A leucine sits in a loop of the universal stress protein from Natrialbaceae, with a phenylalanine and an isoleucine nearby and several glutamates around them. This protein is our target, and the binder is a nanobody of 114 residues. Every structure and binding outcome described here is computed, and nothing has been measured.

Target sequence: MPDRVLVALDGSKQSENALAYAVDTFPDATLVCFHAIDPFDSDPEGADAEPLTESWLEGEHERADQLFDRALEAVGVDAERIERETSIGAPAESIVAYAEQEAIDGIVVGSYGRGEASHLKLGSVSEVVVRRAPVPVTVVR

Starting nanobody: QVQLVESGGGLVQAGGSLRLSCAASGSISLFEYVGWYRQAPGKQRELVAAISNFGIPYYADSVKGRFTLSRDNAKNTVYLQMNSLKPEDTAVYYCNVLEEKIYWGQGTQVTVSS

In silico complex, binder last:
């Protein structure tokens, strides 16, 4: 029985579906909602701050908090079930590294992420996570 | 509190190489990220290269293939290997790190003569 399950969130509907699946499937687990802050990914809504500066970091943390709030509200999950985690780095690598370094028993990801075309069978993040994760991975379609 | 000391700057001819070091004092065994920035006279500071604990290194397009970022966790030191240097690489180079807060080094001058 998994004790701590990582759920990758990127603000997409698919990542919210992954959270909903995890809430329903692992009722006794702590859900670690994980968001990677990628300094090399452009946000079209235009954070104008230079990456890896204080104002950029403040903006990204604020955006991450809003992302978590929206996901928890959309799914209707009690915040007590949830740990929020952020990390600076590329998403797939950060997810794998977190699972290697922390007590994570399983990973739940959406099949593709924000900005990826819906006709793809598996997004770039999900593909890497499936290949490299040290624990079972559930891909939610 | 984290203190950062950059070193390795200097004067070099175009086509030459330099290795910059950013040594962190104190207690950090893991950085959330390390960035290298540069600022030429009269220009805005720009991100040159960066890496997080878990990420793939980022390089600005102007330095891709010429600069390589690496780190030695035992020494709490990050390196920027700069090869095939051009006069346009002349700038003060700064490192920063994120630990609890963002800390900046004081900078090291790189001058590339033609």
């Amino acid at each position: 029985m998994p004790d701590r399950v990582l759920v990758a969130l990127d603000g997409s509907k698919q990542s919210e579906n992954a959270l909903a699946y995890a809430v329903d499937t692992f009722p006794d687990a702590t859900l670690v909602c994980f968001h990677a802050i990628d300094p090399f990914d452009s946000d079209p809504e235009g954070a104008d701050a230079e990456p890896l500066t204080e104002s950029w970091l403040e903006g990204e943390h604020e955006r991450a908090d809003q992302l978590f709030d929206r996901a928890l509200e959309a799914v209707g999950v009690d915040a007590e079930r949830i740990e929020r985690e952020t990390s600076i780095g590329a998403p797939a690598e950060s997810i794998v590294a977190y699972a290697e370094q922390e007590a994570i028993d399983g990973i739940v990801v959406g099949s593709y992420g924000r900005g990826e075309a819906s006709h793809l069978k598996l997004g770039s993040v999900s593909e890497v996570v499936v290949r490299r994760a040290p624990v079972p991975v559930t891909v939610v379609r | 509190q984290v203190q950062l000391v950059e070193s390795g700057g200097g004067l070099v001819q175009a086509g030459g190489s330099l290795r910059l070091s950013c040594a962190a004092s104190g207690s950090i065994s893991l950085f959330e990220y390390v960035g290298w920035y540069r600022q030429a006279p009269g220009k805005q500071r720009e991100l040159v290269a960066a890496i997080s604990n878990f990420g793939i290194p980022y390089y600005a397009d102007s330095v891709k293939g010429r600069f390589t970022l690496s780190r030695d966790n035992a020494k709490n030191t990050v390196y920027l290997q700069m090869n095939s240097l051009k006069p346009e690489d002349t700038a003060v180079y700064y490192c920063n790190v994120l630990e609890e807060k963002i800390y900046w080094g004081q900078g090291t001058q790189v001058t590339v003569s033609s």

Residues are numbered sequentially along each chain, without an antibody numbering scheme. Each round makes substitutions in the best nanobody so far, called the template, and is judged against it.

Round 1 makes Y33K in CDR1 and F54H in CDR2, exchanging two aromatic side chains for more polar ones. The starting nanobody cannot be placed reliably on the target, so what the old residues touch is unknown. The variant is a poorer predicted binder. Its placement is also uncertain, leaving no contacts to explain the result.

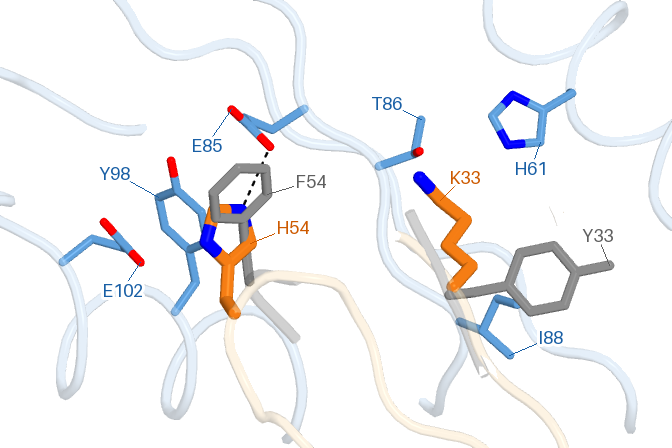
F54H and Y33K near target H61, I88 and Y98, with the old binder laid onto the new pose, old side chains in gray, new ones in orange and target residues in blue. In every panel, a dashed line is a polar contact in that particular model; some don't hold up in repeat predictions, and the text doesn't count them.

Round 2 combines F54Y and G55W in CDR2 with N96A in CDR3, again at positions without known partners. The set is computed to be unfavorable. No dependable pose emerges, and the three effects cannot be separated.

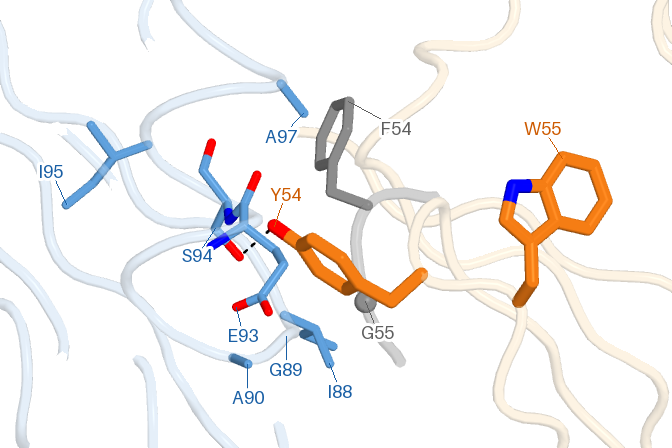
F54Y and G55W beside target I88, E93, S94 and A97.

Round 3 tries G55M in CDR2 and I102K in CDR3, replacing a flexible glycine and a hydrophobic isoleucine whose contacts are undefined. Predicted affinity is lower, and the complex remains too uncertain to suggest why.

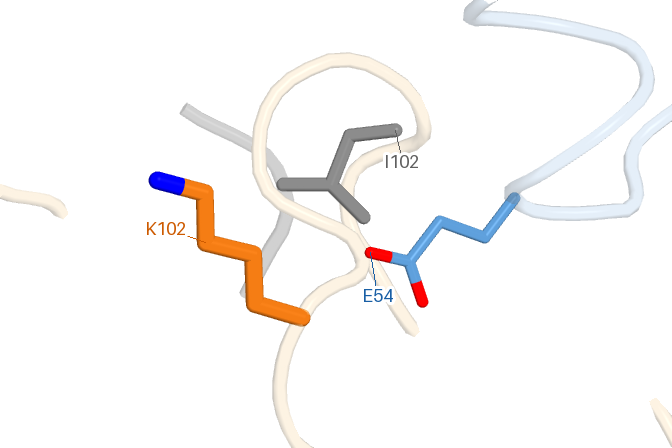
I102K near target E54, with the old binder laid onto the new pose.

Round 4 returns to the two aromatic positions with Y33R and F54I. This nanobody is predicted to bind worse and likewise finds no settled position. The starting sequence remains the template.

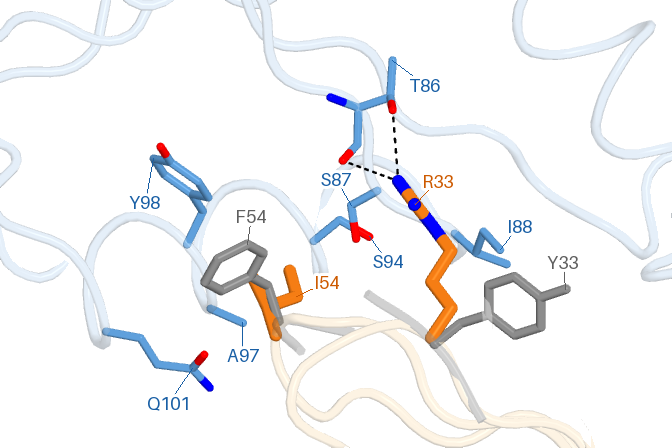
F54I and Y33R near target S87, I88, Y98 and Q101, with the old binder superimposed on the new pose.

Round 5 shrinks two hydrophobic residues of unknown contacts through F54V and I102V. Predicted affinity is far higher, and the variant becomes the template. There is now a pose to interpret: binder V102 rests against target T53 and E54, while binder V54 only grazes target E93 and A97. The smaller side chains may let the surfaces approach each other, although neither substitution can be credited alone.

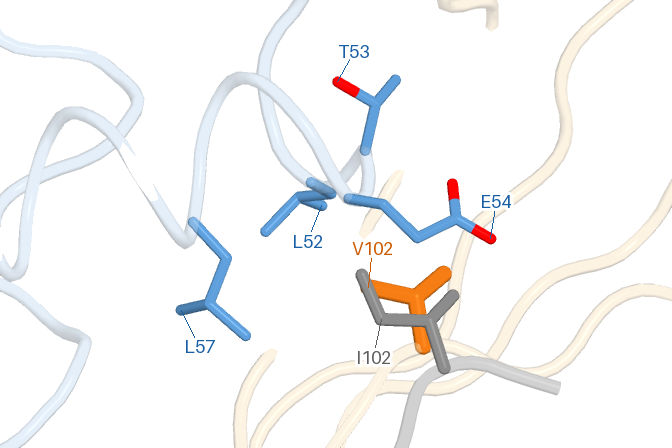
I102V beside target L52, T53, E54 and L57.

Round 6 makes V54Y and I56V in CDR2. Binder V54 has only its light touch on target E93 and A97, and binder I56 has no consistent partner. The pair is computed to be strongly unfavorable and is dropped. The nanobody moves, leaving its Y54 brushing target S87 and Q101 and its V56 brushing target E93. In this setting the large ring seems to find no snug place.

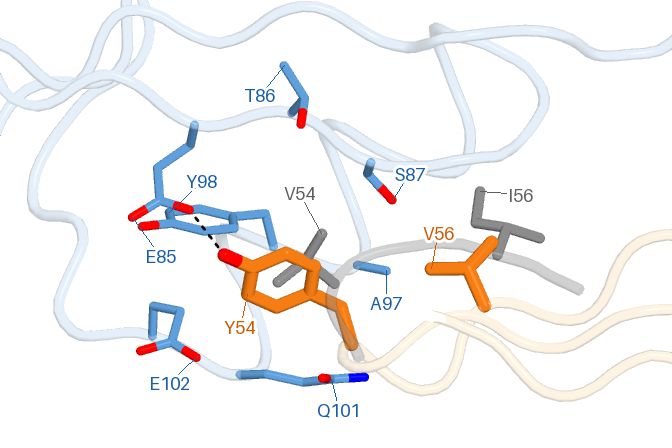
V54Y and I56V near target S87, A97, Y98 and Q101, with the old binder laid onto the new pose.

Round 7 changes all three CDRs with Y33L, Y58T and K101R. Binder Y33 lies against target P39, F40, L52 and I88, binder Y58 also meets F40, and binder K101 just reaches target L57. The result is a better predicted binder, and all three substitutions are carried forward.

In a shifted pose, binder L33 covers target L52 and I88, T58 meets target P39 and F40, and R101 lies along target E54. Framework Y37 trades target T53 for L52, and framework L47 gains target P39 and L52, while CDR3 gives up contacts with target I88 and T53. Removing two bulky rings plausibly lets the framework settle onto the hydrophobic patch, though the arginine may also contribute.

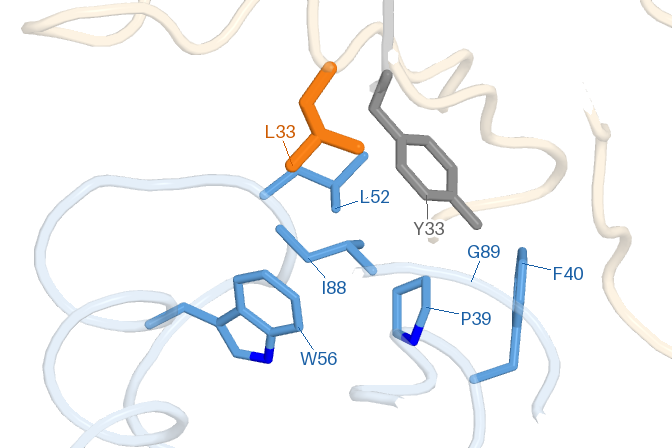
Y33L among target P39, F40, L52 and I88.

Round 8 introduces I56V and P57I in CDR2. In the current pose, binder I56 presses on target E93 and A97, while P57 makes no lasting contact. The variant is predicted to bind better and becomes the template. Binder V56 keeps only target E93, and I57 still has no steady partner. Binder Y37 also loses its packing on target L52, and binder S52 its hydrogen bond to the backbone of target I88. These contacts do not explain the gain.

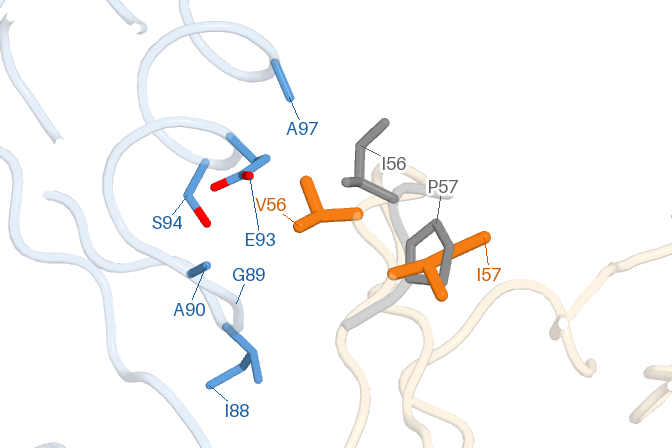
I56V and P57I near target I88, E93 and A97.

Round 9 joins V34E in CDR1 to S52N and T58L in CDR2. Binder V34 skims target L52, S52 sits against target I88, and T58 against target F40. Predicted affinity is far lower, so the template stands.

The pose changes, with binder N52 hydrogen bonding to target S87, S94 and the I88 backbone, and binder L58 spreading over target P39, F40 and G89. Other hydrogen bonds appear too, but binder E34 has no stable target contact, N96 loses its bond to the backbone of target L52, and L98 leaves target T53 and E54. Position 34 normally points into the nanobody's core, so a charge there may distort the fold and loosen the hold of CDR3.

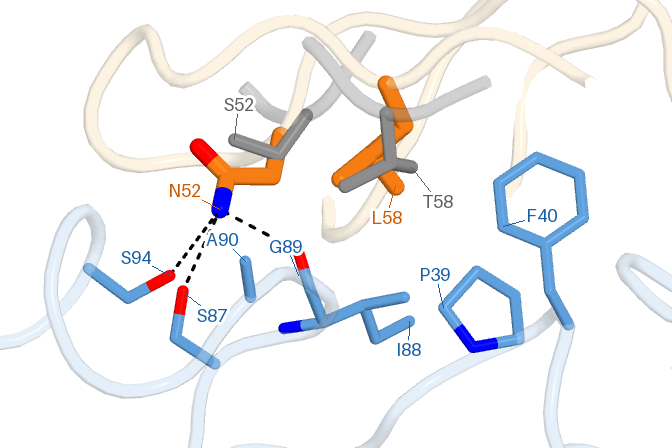
T58L and S52N beside target P39, F40, S87, I88 and S94.

Round 10 installs two aromatic rings, T58Y and L98F. Binder T58 contacts target F40, and L98 in CDR3 nestles among target L52, T53, E54 and L57. This is a much poorer predicted binder. Binder Y58 reaches target P39, F40, L52 and I88, but the pose shifts and binder F98 meets only target L57 and H61. Binder L33 loses target L52, and Y37 exchanges its contacts with target E50 and P51 for a bond to the L52 backbone. The rings probably displace a surface that already fits.

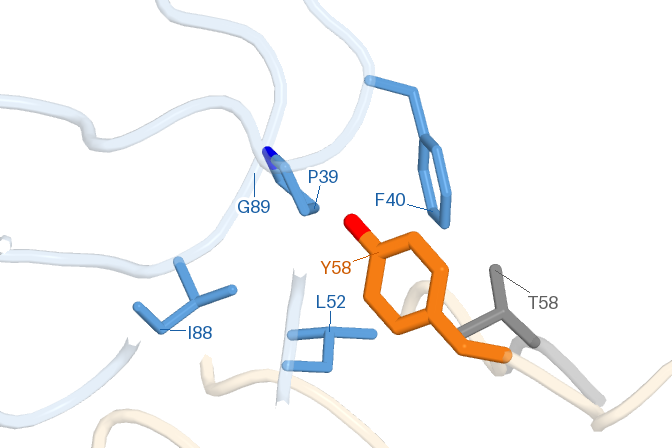
T58Y near target P39, F40, L52 and I88, with the old binder superimposed on the new pose.

Round 11 tests L33V and Y59W. Binder L33 spans target L52 and I88, while Y59 in CDR2 has only glancing contact with target F40. Predicted affinity is essentially unchanged, and the template is kept. Both new residues retain the old partners, although binder S52 slips off target I88 and L98 off target E54. Position 33 appears to accept either aliphatic side chain.

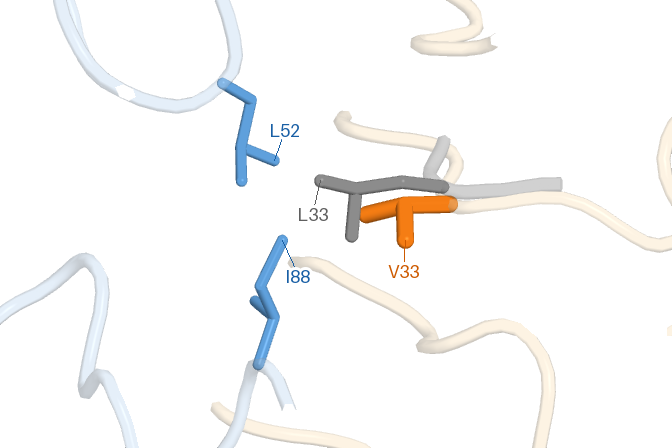
L33V beside target L52 and I88.

Round 12 pairs S52N with V54Y. Binder S52 rests on target I88, and V54 now lies against target Q101 and hydrogen bonds to it through its own backbone. The pair is computed to be favorable, and both enter the template.

Binder N52 forms hydrogen bonds with target S87 and the backbone of I88. Binder Y54 keeps the backbone bond, packs against target Y98, Q101 and E102, and adds a hydrogen bond to E102. An amide suits the polar groups of an exposed strand, and tyrosine offers both a flat face and a hydroxyl. Each substitution appeared earlier in losing combinations, which suggests that its value depends on the pose and the accompanying residues.

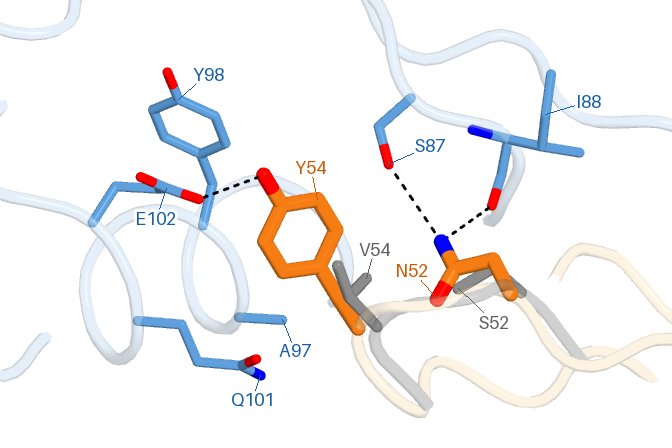
V54Y and S52N with target S87, I88, Y98, Q101 and E102.

Round 13 makes T58L and Y59E, where the old threonine leans on target F40 and the old tyrosine scarcely reaches it. The variant is predicted to bind worse. Binder L58 touches target P39, F40, I88, G89 and A90, while E59 stays marginal, so broader contact is not enough. The leucine may crowd the patch, or the glutamate may be repelled by this acidic target.

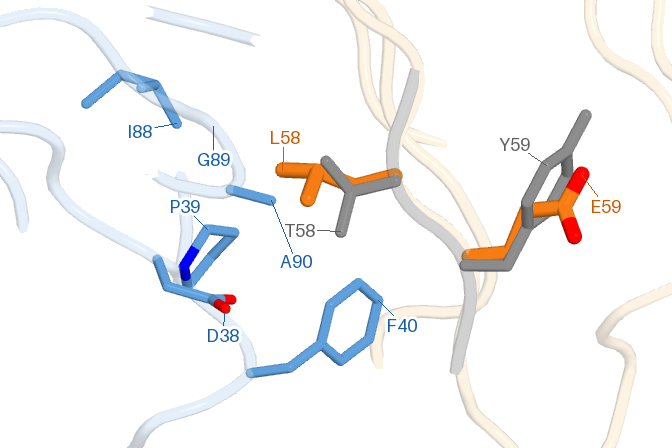
T58L and Y59E near target D38, P39, F40 and I88.

Round 14 enlarges two CDR2 residues with A50T and Y54W. Binder A50 lightly touches target L52, and Y54 engages target Y98, Q101 and E102. Predicted affinity is lower. Binder T50 makes only faint contact with target P39, F40 and L52. Binder W54 preserves the hydrogen bonds but packs on target S87 in place of E102. Either larger side chain could fit less well, and the contacts do not say which.

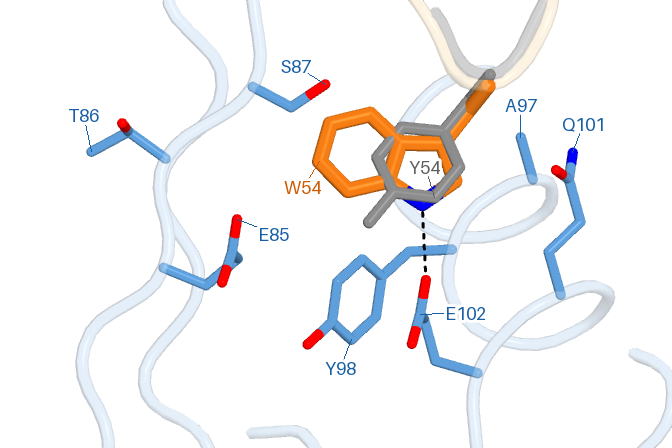
Y54W among target S87, Y98, Q101 and E102.

Round 15 applies Y54L and V56I, replacing the same tyrosine and a valine that rests on target E93. The outcome is a poorer predicted binder. Both new residues reach target A97, and binder L54 retains target Y98 and Q101, but the packing and hydrogen bond with target E102 disappear. That loss is a likely cost, although the return to isoleucine may also matter.

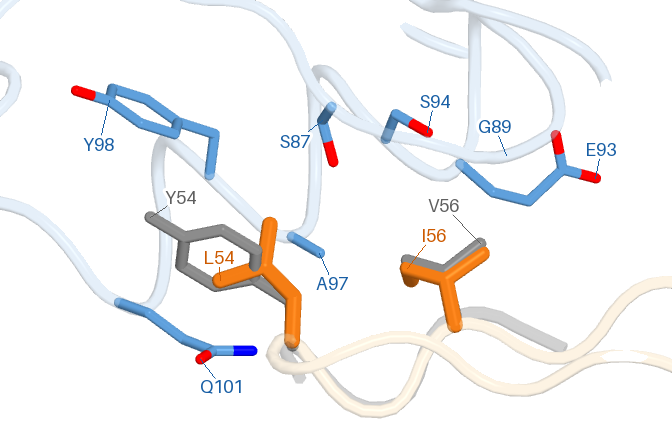
Y54L and V56I beside target E93, A97, Y98 and Q101.

Round 16 adds positive charge through Y59R and N96R. Binder Y59 brushes target F40, and N96 hydrogen bonds to the backbone of target L52. The combination is computed to be unfavorable. Binder R59 remains peripheral, while R96 forms a salt bridge with target E54. However, the bond to target L52 is gone, and binder V102 loses both its packing and its backbone hydrogen bond with target E54. The salt bridge apparently fails to repay the close contacts it displaces.

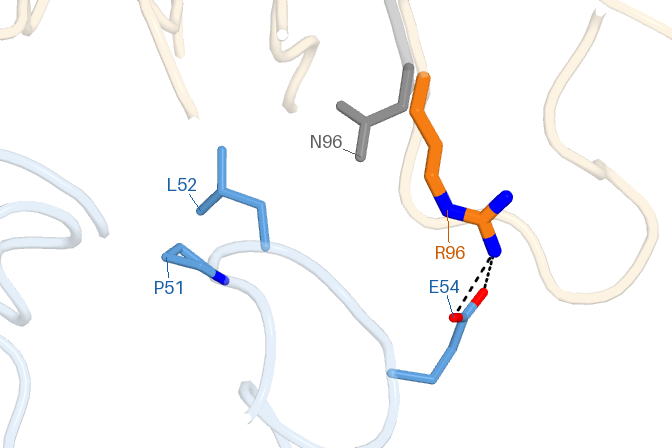
N96R near target P51, L52 and E54.

The best design overall is the template from round 12, which carries Y33L, S52N, F54Y, I56V, P57I, Y58T, K101R and I102V. It is predicted to bind far better than the starting nanobody, and its interface is modelled with confidence.

Final nanobody: QVQLVESGGGLVQAGGSLRLSCAASGSISLFELVGWYRQAPGKQRELVAAINNYGVITYADSVKGRFTLSRDNAKNTVYLQMNSLKPEDTAVYYCNVLEERVYWGQGTQVTVSS

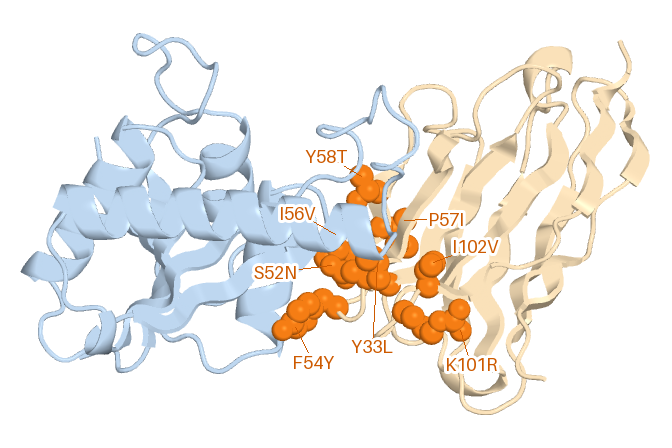
The whole final complex, with the target in pale blue, the binder in pale orange and side chains that differ from the start as orange spheres.

The predictions favor a binder that covers target P39, F40, L52 and I88 with modestly sized, mostly aliphatic side chains, supplied here by L33, L47, T58 and A60. Along the target stretch from E50 to L57, they favor leucine at binder position 98, valine at 102, and an asparagine at 96 that bonds to the target backbone. Framework Y37, R45 and W104 surround target E50, with the arginine forming a salt bridge, though these positions are never varied. In CDR2, the preferred combination is an asparagine at 52 facing the target strand, a tyrosine at 54 reaching target Y98, Q101 and E102, and a valine at 56 against target E93.

The changes to avoid, each computed only in combination with others, are bulkier residues at binder positions 58 and 98, a charge at 34 or 59, arginine at 96, and leucine or tryptophan in place of Y54. Added contacts tend to lower predicted affinity when they come at the expense of the binder's hold on the target's L52 loop.